# Nanobody mutants against an HNH nuclease domain-containing protein

Target, an HNH nuclease domain-containing protein: MSNDLRSVSIEWKEHPVFTNYLIQNGGLVKNKKTGKILKTRYDKGGRERVNLSQNGLYKTVYVYRLVAETYIPNPNNYNTVHHLDHDKTNNAWYNLEWCDFSTNLLYEKKGLS

Starting nanobody (numbered sequentially, not by an antibody scheme): QVQLQESGGGLVQAGGSLKLSCTASGLLSGLVSMGWFRQIARKKREFVASIFLPNGRTNYLDSVKGRFIISRDDAKNTLYLQMNSLKPEDTAVYYCAARGVRRVGGLYYHTDYWGQGTQVTVSS

Backbone model:
């Protein structure tokens, strides 16, 4: 099978809400003014987080959500982002999909609902 | 435009084994994952197993972990599901599924593809 979608091409776009930041489609976050790539840290579950500021307020946000909000269409306004490879450290655009919480549980895990 | 064709279903005694195949054809360049779902009569389709194509990472429904093994042959564009220690509750129509991604206007869109299904029946 071709793997041209598995090569990460560098693409940077302004985040639609945190407009002082550029989001890379592979999961790097850059301050638009300074050009510096932000340091991140992982939570207990392996999700990568970054501190951003907007209008004098500081927020800790998940990198995978920044990628999904910048690159993945969300016409149904779903609140949850699914990791297709089930690796919560993989923030690449090809690994992310917006989904309903109940759909996510049914689609990826079979259990009591 | 991806077509998926399953094979390898059939009747098997409880405790037995069966290997399903799924051959993919068409425009495969955008595929990012493939997997197996099953549908027990009069119930919704449930996830069974998947493989993420870029890095080979697999995931399984908890009730099949240790019994089912998903694998692939990239040269043949074929996905497999080795089913061991089969139980009557594994009886279902098994569907191959694939997920593709394409870039349009700076955004990345997903499309799902499904096979026609193959019946697996496990007798006690």
């Amino acid at each position: 099978m071709s793997n041209d979608l598995r090569s990460v091409s560098i693409e940077w776009k302004e985040h639609p809400v945190f407009t002082n930041y550029l989001i890379q489609n592979g999961g790097l976050v850059k301050n638009k003014k300074t050009g510096k790539i932000l340091k991140t840290r992982y939570d207990k579950g392996g999700r990568e987080r970054v501190n951003l500021s907007q209008n004098g307020l500081y927020k800790t946000v998940y990198v995978y959500r920044l990628v999904a909000e910048t690159y993945i269409p969300n016409p149904n306004n779903y609140n949850t982002v699914h990791h297709l490879d089930h690796d919560k450290t993989n923030n690449a655009w090809y690994n992310l999909e917006w989904c309903d919480f109940s759909t996510n549980l049914l689609y990826e895990k079979k259990g009591l609902s | 435009q991806v077509q998926l064709q399953e094979s390898g279903g059939g009747l098997v005694q409880a405790g037995g084994s069966l290997k399903l195949s799924c051959t993919a054809s068409g425009l495969l360049s955008g595929l990012v994952s493939m997997g197996w779902f099953r549908q027990i009569a009069r119930k919704k389709r449930e996830f069974v197993a998947s493989i993420f194509l870029p890095n080979g990472r697999t995931n399984y429904l908890d009730s099949v972990k240790g019994r089912f093994i998903i694998s692939r042959d990239d040269a043949k564009n074929t996905l497999y599901l080795q089913m061991n220690s089969l139980k009557p509750e594994d009886t279902a129509v098994y569907y191959c599924a694939a997920r593709g991604v394409r870039r349009v206007g700076g955004l990345y869109y997903h499309t799902d593809y499904w096979g026609q299904g193959t019946q697996v029946t496990v007798s006690s």

All structures and effects on binding described here were inferred by computation, not observed in experiments.

## 1. p.Gly30Asp/p.Asp112Glu

The double mutant p.Gly30Asp/p.Asp112Glu was predicted to bind about as tightly as the starting design, which remained the reference. In CDR1, Gly30 had grazed target Leu5, and Asp30 found no steady partner. In CDR3, position 112 exchanged a faint contact with target Tyr107 for one with target Lys109. Elsewhere the nanobody gained contacts with target residues 111–113 and lost packing against target His86 and Asn95, with no clear net benefit.

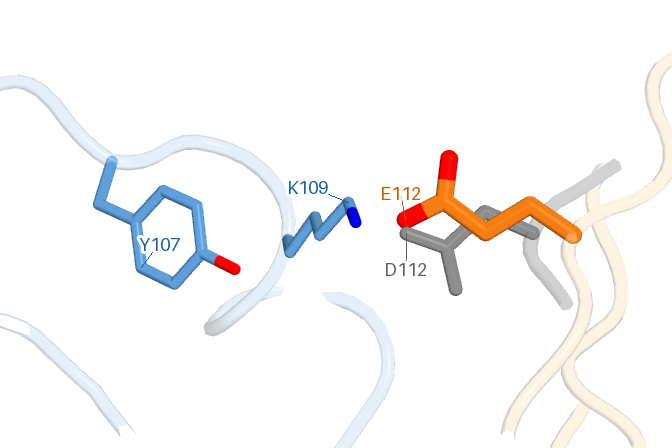
The p.Asp112Glu site near target Tyr107 and Lys109, with the old side chain in gray, the new one in orange and target residues in blue. Here and below, any dashes link polar atoms that lie close in one sampled model; the text counts only contacts that most of the models share.

## 2. p.Gly106Leu

Predicted affinity was lower with p.Gly106Leu, and the mutation was dropped. Gly106 in CDR3 had hydrogen-bonded through its backbone to target Lys13. The mutant could not be placed reliably on the target, so the cause was uncertain. Glycine allows backbone angles that other residues resist, and the loop may have needed that freedom.

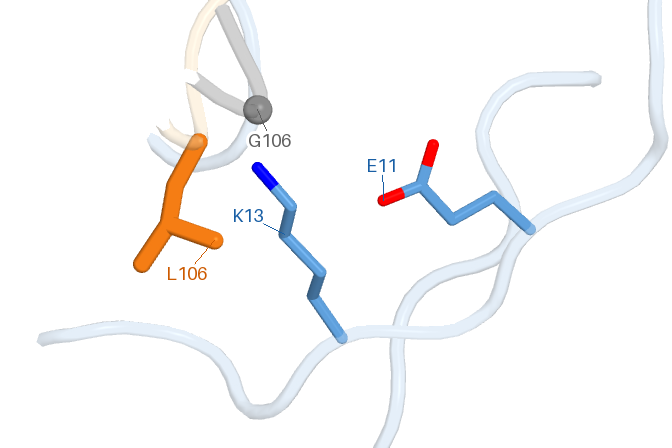
The p.Gly106Leu site with target Glu11 and Lys13.

## 3. p.Gly106Trp

The p.Gly106Trp mutant was predicted to bind more weakly than the reference and was not kept. Its binding mode was uncertain, leaving the fate of the backbone bond to target Lys13 unknown. A large indole ring offered no evident compensation for the loss of glycine's flexibility.

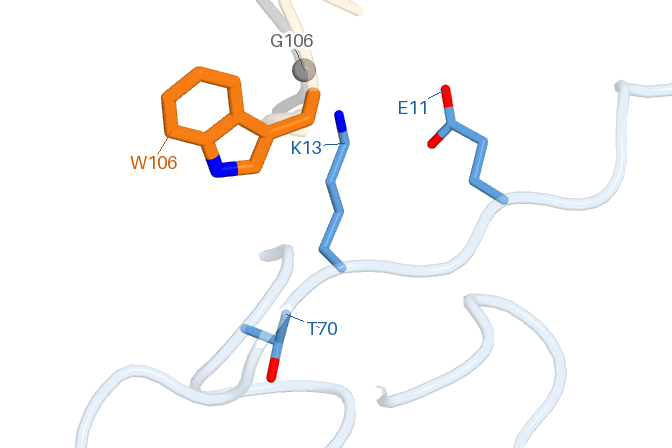
The p.Gly106Trp site with target Glu11, Lys13 and Thr70.

## 4. p.Tyr108Asn

The mutation p.Tyr108Asn was expected to reduce affinity sharply and was discarded. Tyr108 in CDR3 had hydrogen-bonded to target Glu11 and Asn25, paired backbone to backbone with target Tyr71, and rested against target Tyr71, Ile72 and Trp93. No dependable complex emerged for the mutant. Asparagine can form hydrogen bonds, but it probably lacked the reach and aromatic surface to serve all these partners.

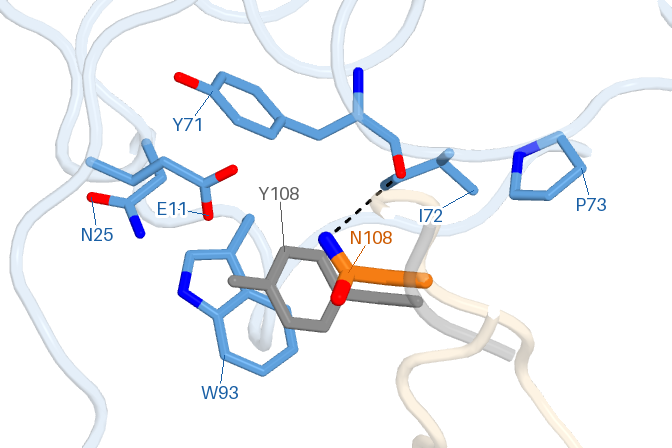
The p.Tyr108Asn site among target Glu11, Asn25, Tyr71, Ile72 and Trp93.

## 5. p.Gly30Met

With p.Gly30Met, the nanobody was predicted to bind more tightly, and this mutant became the reference. Where Gly30 had only brushed target Leu5, methionine settled against both Leu5 and Val8 of the target. Its flexible, nonpolar side chain probably covered a hydrophobic patch that glycine had left open. The aspartate in mutant 1 had made no lasting contact there.

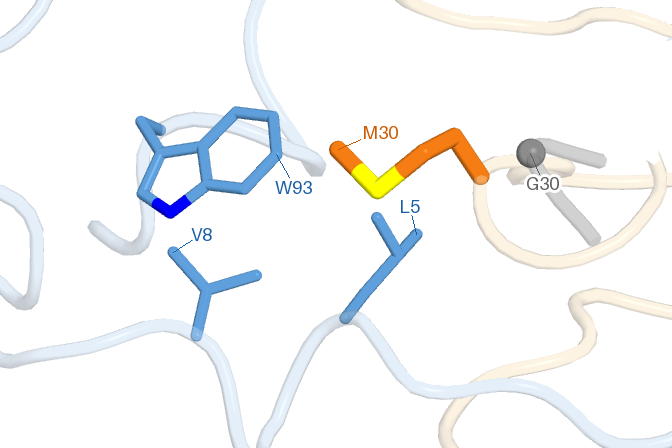
The p.Gly30Met site with target Leu5, Val8 and Trp93.

## 6. p.Val32Met/p.Gly106Gln

Predicted affinity was far lower for p.Val32Met/p.Gly106Gln, so neither mutation was retained. In the reference, Val32 of CDR1 lay against target Leu5, and Gly106 made its backbone bond to target Lys13. The mutant's placement was unreliable. The earlier results made the loss of Gly106 a plausible contributor, but the two mutations could not be separated.

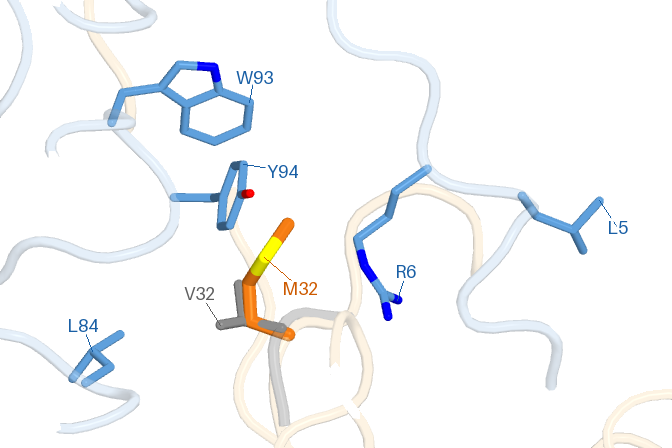
The p.Val32Met site with target Leu5, Arg6, Leu84, Trp93 and Tyr94.

## 7. p.Asn59Leu

The mutation p.Asn59Leu left predicted affinity about the same, and the reference was unchanged. Asn59 in CDR2 had hydrogen-bonded to target His86, whereas leucine made nonpolar contact with that residue. A histidine ring can take either kind of partner, and the exchange appeared to be roughly even.

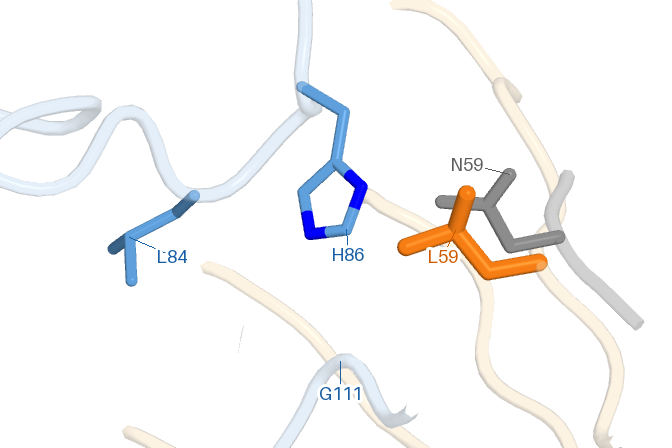
The p.Asn59Leu site with target Leu84, His86 and Gly111.

## 8. p.Pro54Asn/p.His110Leu

The p.Pro54Asn/p.His110Leu mutant was predicted to bind much more weakly and was set aside. Pro54 in CDR2 had nestled against target Leu5, Arg6 and Tyr94, with a backbone hydrogen bond to Arg6. His110 in CDR3 had lain against target Glu97. The mutant gave no trustworthy arrangement on the target. Losing proline's rigid ring could have loosened CDR2, and leucine may have been a poor neighbor for a carboxylate, but neither mutation was tested alone.

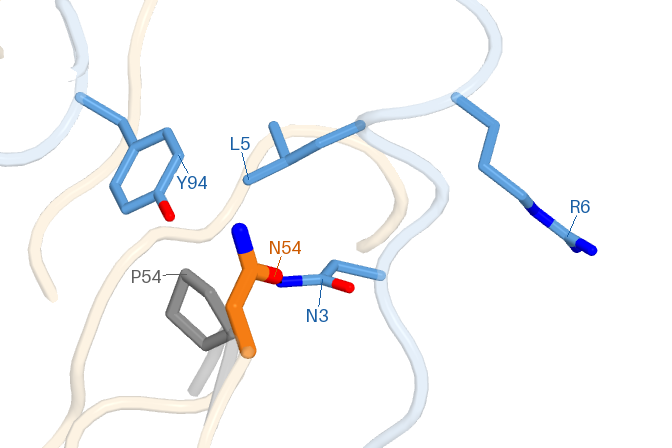
The p.Pro54Asn site with target Asn3, Leu5, Arg6 and Tyr94.

## 9. p.Arg99Tyr

A much lower affinity was predicted for p.Arg99Tyr, which was not carried forward. Arg99 in CDR3 had formed a salt bridge with target Glu97 and touched target Leu112, although it also sat near the like charge of target Lys110. The mutant's position on the target was uncertain. Losing the salt bridge probably cost more than was gained by relieving that repulsion.

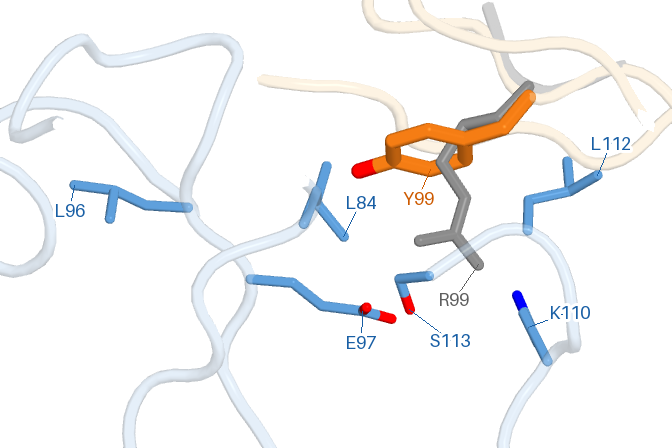
The p.Arg99Tyr mutant overlaid on the reference's pose, with target Leu84, Glu97, Lys110 and Leu112.

## 10. p.Val101Leu

The p.Val101Leu mutant was expected to bind about as well as the reference and did not replace it. Val101 in CDR3 had leaned on target Trp93, while leucine leaned on the adjacent Tyr94. Nanobody Ser50 also gained contact with target Leu112. This aromatic patch seemed to accept either aliphatic side chain.

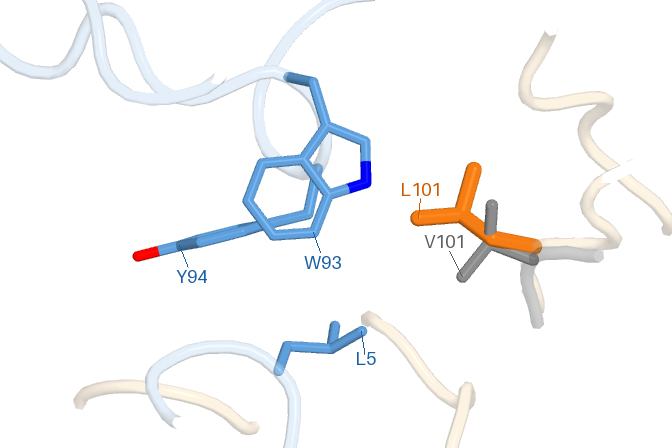
The p.Val101Leu site with target Leu5, Trp93 and Tyr94.

## 11. p.Leu107Gly

The mutation p.Leu107Gly was expected to reduce affinity greatly and was rejected. Leu107 in CDR3 had fitted against the rings of target Tyr71 and Pro73, which glycine scarcely reached. New contacts from nanobody Phe47 to target Lys110 and from nanobody Arg72 to target Met1 did not make up the difference. The likely cost was lost hydrophobic burial, perhaps with a looser loop next to nanobody Tyr108.

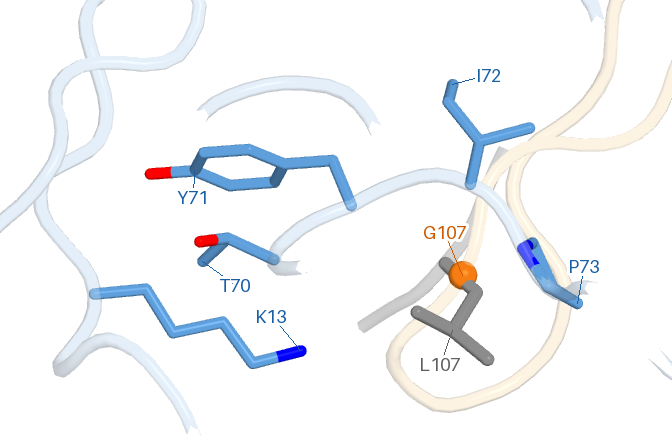
The p.Leu107Gly site with target Lys13, Tyr71, Ile72 and Pro73.

## 12. p.Val101Arg

With p.Val101Arg, predicted affinity was far lower, and the reference was kept. Valine had rested on target Trp93, but no reliable complex was obtained with arginine. Since leucine had been tolerated, the likely difficulty was fitting a much longer, charged side chain into a largely nonpolar site.

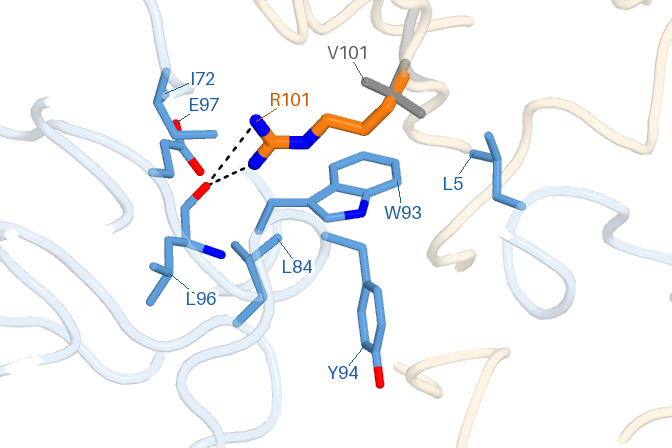
The p.Val101Arg site with target Leu5, Trp93, Tyr94, Leu96 and Glu97.

## 13. p.Ser29Thr/p.Asp112Ile

The pair p.Ser29Thr/p.Asp112Ile was expected to enhance affinity, and both mutations joined Met30 in the new reference. Ser29 in CDR1 had lain against target Asp4 and shared a backbone hydrogen bond with it, whereas threonine only skimmed target Asn3. Nanobody Asp112 had hardly reached target Leu112, but isoleucine made firm contact with it. Nanobody Met30, Phe47 and Ser50 also gained packing with target Trp93, Lys110 and Leu112, respectively. Replacing a carboxylate beside a leucine with a hydrophobic group was a plausible benefit, though neither mutation could be credited on its own.

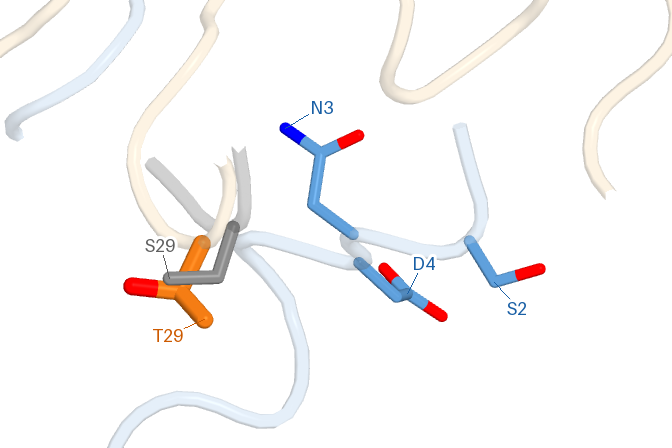
The p.Ser29Thr site with target Ser2, Asn3 and Asp4.

## 14. p.Gly106Leu

On the updated reference, p.Gly106Leu was again predicted to bind more weakly and was dropped. This time the contacts could be read: leucine kept the backbone hydrogen bond to target Lys13 and added packing against it. These contacts did not explain the decline. Backbone strain on replacing glycine remained a possible cause, consistent with every substitution tried here.

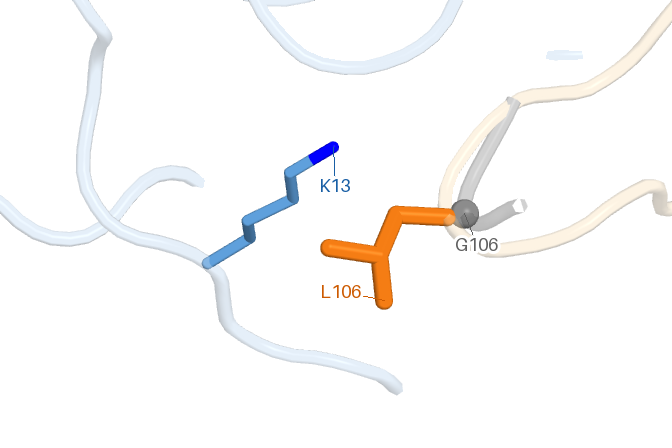
The p.Gly106Leu site beside target Lys13.

## 15. p.Arg103Lys

Predicted affinity was essentially unchanged by p.Arg103Lys, and the reference kept its arginine. Both side chains formed a salt bridge from CDR3 to target Glu11. The site apparently did not depend on arginine's particular shape, provided a positive charge reached the carboxylate.

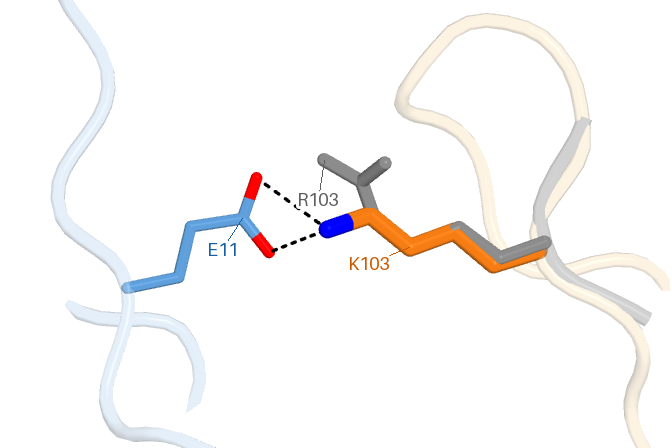
The p.Arg103Lys site beside target Glu11.

## 16. p.Tyr108Leu

The p.Tyr108Leu mutant was predicted to bind far more weakly and went no further. Tyrosine had still been hydrogen-bonded to target Glu11, Asn25 and the Tyr71 backbone, with packing against target Tyr71 and Trp93. The mutant could not be positioned with confidence. Neither polar asparagine nor nonpolar leucine had replaced it successfully, suggesting that the site needed a long aromatic side chain with a hydrogen-bonding tip.

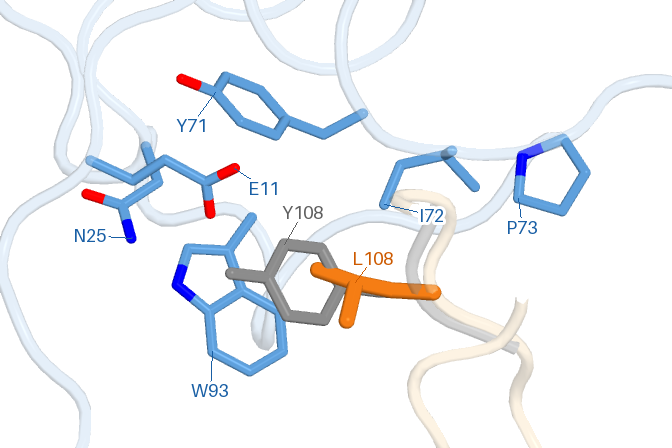
The p.Tyr108Leu site among target Glu11, Asn25, Tyr71, Ile72 and Trp93.

## 17. p.Val32Thr

The mutation p.Val32Thr was expected to reduce affinity and was not adopted. Threonine touched target Leu5 just as valine had, so the contacts alone gave no explanation. The two residues are similar in shape, and putting a hydroxyl in place of a methyl group may have carried a desolvation cost beside the leucine.

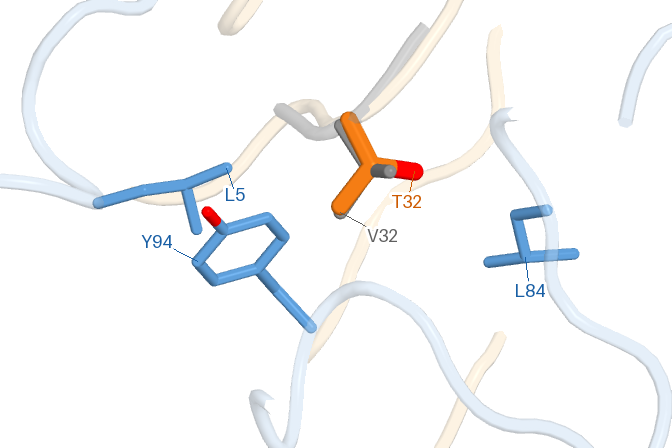
The p.Val32Thr site with target Leu5, Leu84 and Tyr94.

## 18. p.Leu53Tyr

Predicted affinity was higher with p.Leu53Tyr, and this mutant became the reference. Leu53 in CDR2 had touched target Met1, yet tyrosine made no persistent target contact. Nanobody Leu28 picked up contact with Met1, while nanobody Met34 and Asp74 lost theirs, and nanobody Ser50 parted from target Leu112. Nanobody His110 gained a hydrogen bond to the backbone of target Trp93 and packing against target Tyr94. The benefit was therefore probably indirect, perhaps arising from a shift in how the loops sat on the target.

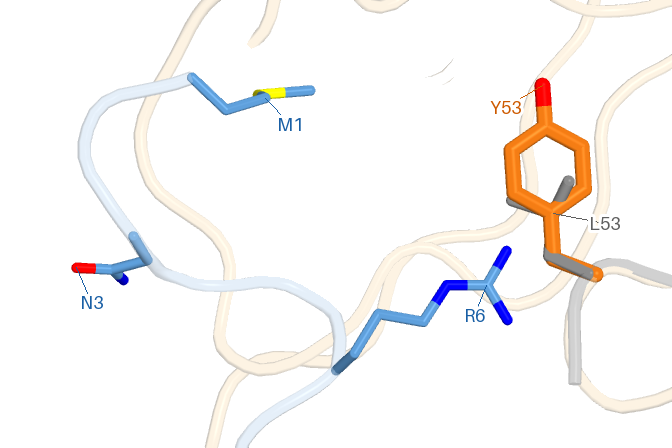
The p.Leu53Tyr site with target Met1, Asn3 and Arg6.

## 19. p.Arg99Tyr

In this background, p.Arg99Tyr was predicted to bind more weakly, and the reference was retained. Tyrosine preserved arginine's contact with target Leu84 and added one with target Lys109, but the salt bridge to target Glu97 became a hydrogen bond. Nanobody Leu31 gained contact with target Met1, and nanobody His110 lost its bond to the target Trp93 backbone. As in mutant 9, a neutral ring seemed a poorer partner for Glu97 than a positive charge.

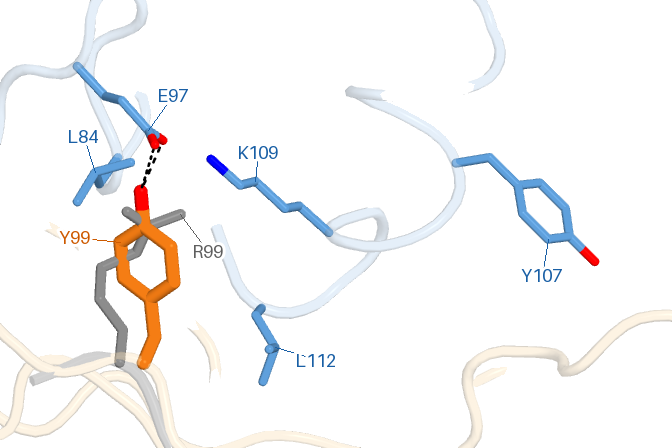
The p.Arg99Tyr site with target Leu84, Glu97, Tyr107, Lys109 and Leu112.

## Best design and what the predictions favored

The best design was mutant 18, which carried p.Ser29Thr/p.Gly30Met/p.Leu53Tyr/p.Asp112Ile. It was predicted to bind much more tightly than the starting nanobody, and its interface was modelled with confidence.

Final sequence: QVQLQESGGGLVQAGGSLKLSCTASGLLTMLVSMGWFRQIARKKREFVASIFYPNGRTNYLDSVKGRFIISRDDAKNTLYLQMNSLKPEDTAVYYCAARGVRRVGGLYYHTIYWGQGTQVTVSS

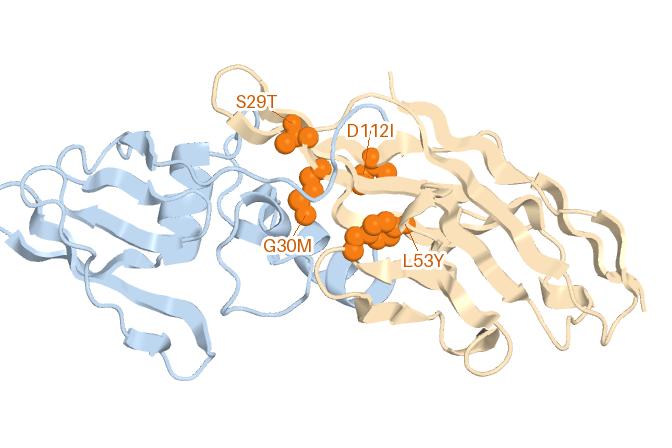
The whole final complex, with the target in pale blue, the nanobody in pale orange and the side chains that differ from the start as orange spheres.

The predictions favored keeping the CDR3 core intact. Nanobody Tyr108 supplied a ring for target Tyr71 and Trp93 along with hydrogen bonds to target Glu11 and Asn25. Beside it, the nanobody needed a hydrophobic side chain at 107 for target Tyr71 and Pro73, and did best with glycine at 106, next to target Lys13. Positive charges suited the target's glutamates: arginine at nanobody position 99 for Glu97, and arginine or lysine at 103 for Glu11.

Around this core, the predictions favored nonpolar coverage. Methionine at nanobody position 30 gave the clearest direct gain and finally lay against target Val8, Trp93 and Tyr94. Valine suited position 32, and valine or leucine suited 101. Nanobody Phe37, Phe47 and Phe52 also contributed contacts but were never varied, while Pro54 and His110 were changed only together. Position 59 accepted asparagine or leucine. Tyr53 appeared to help indirectly, and Thr29 and Ile112 were supported only as a pair; none of the three made a steady target contact in the final model.

The changes to avoid in the nanobody, according to the predictions, were replacing Gly106, shortening the side chains at 107 or 108, exchanging Arg99 for a neutral ring, and putting a polar group at 32 or a long, charged one at 101.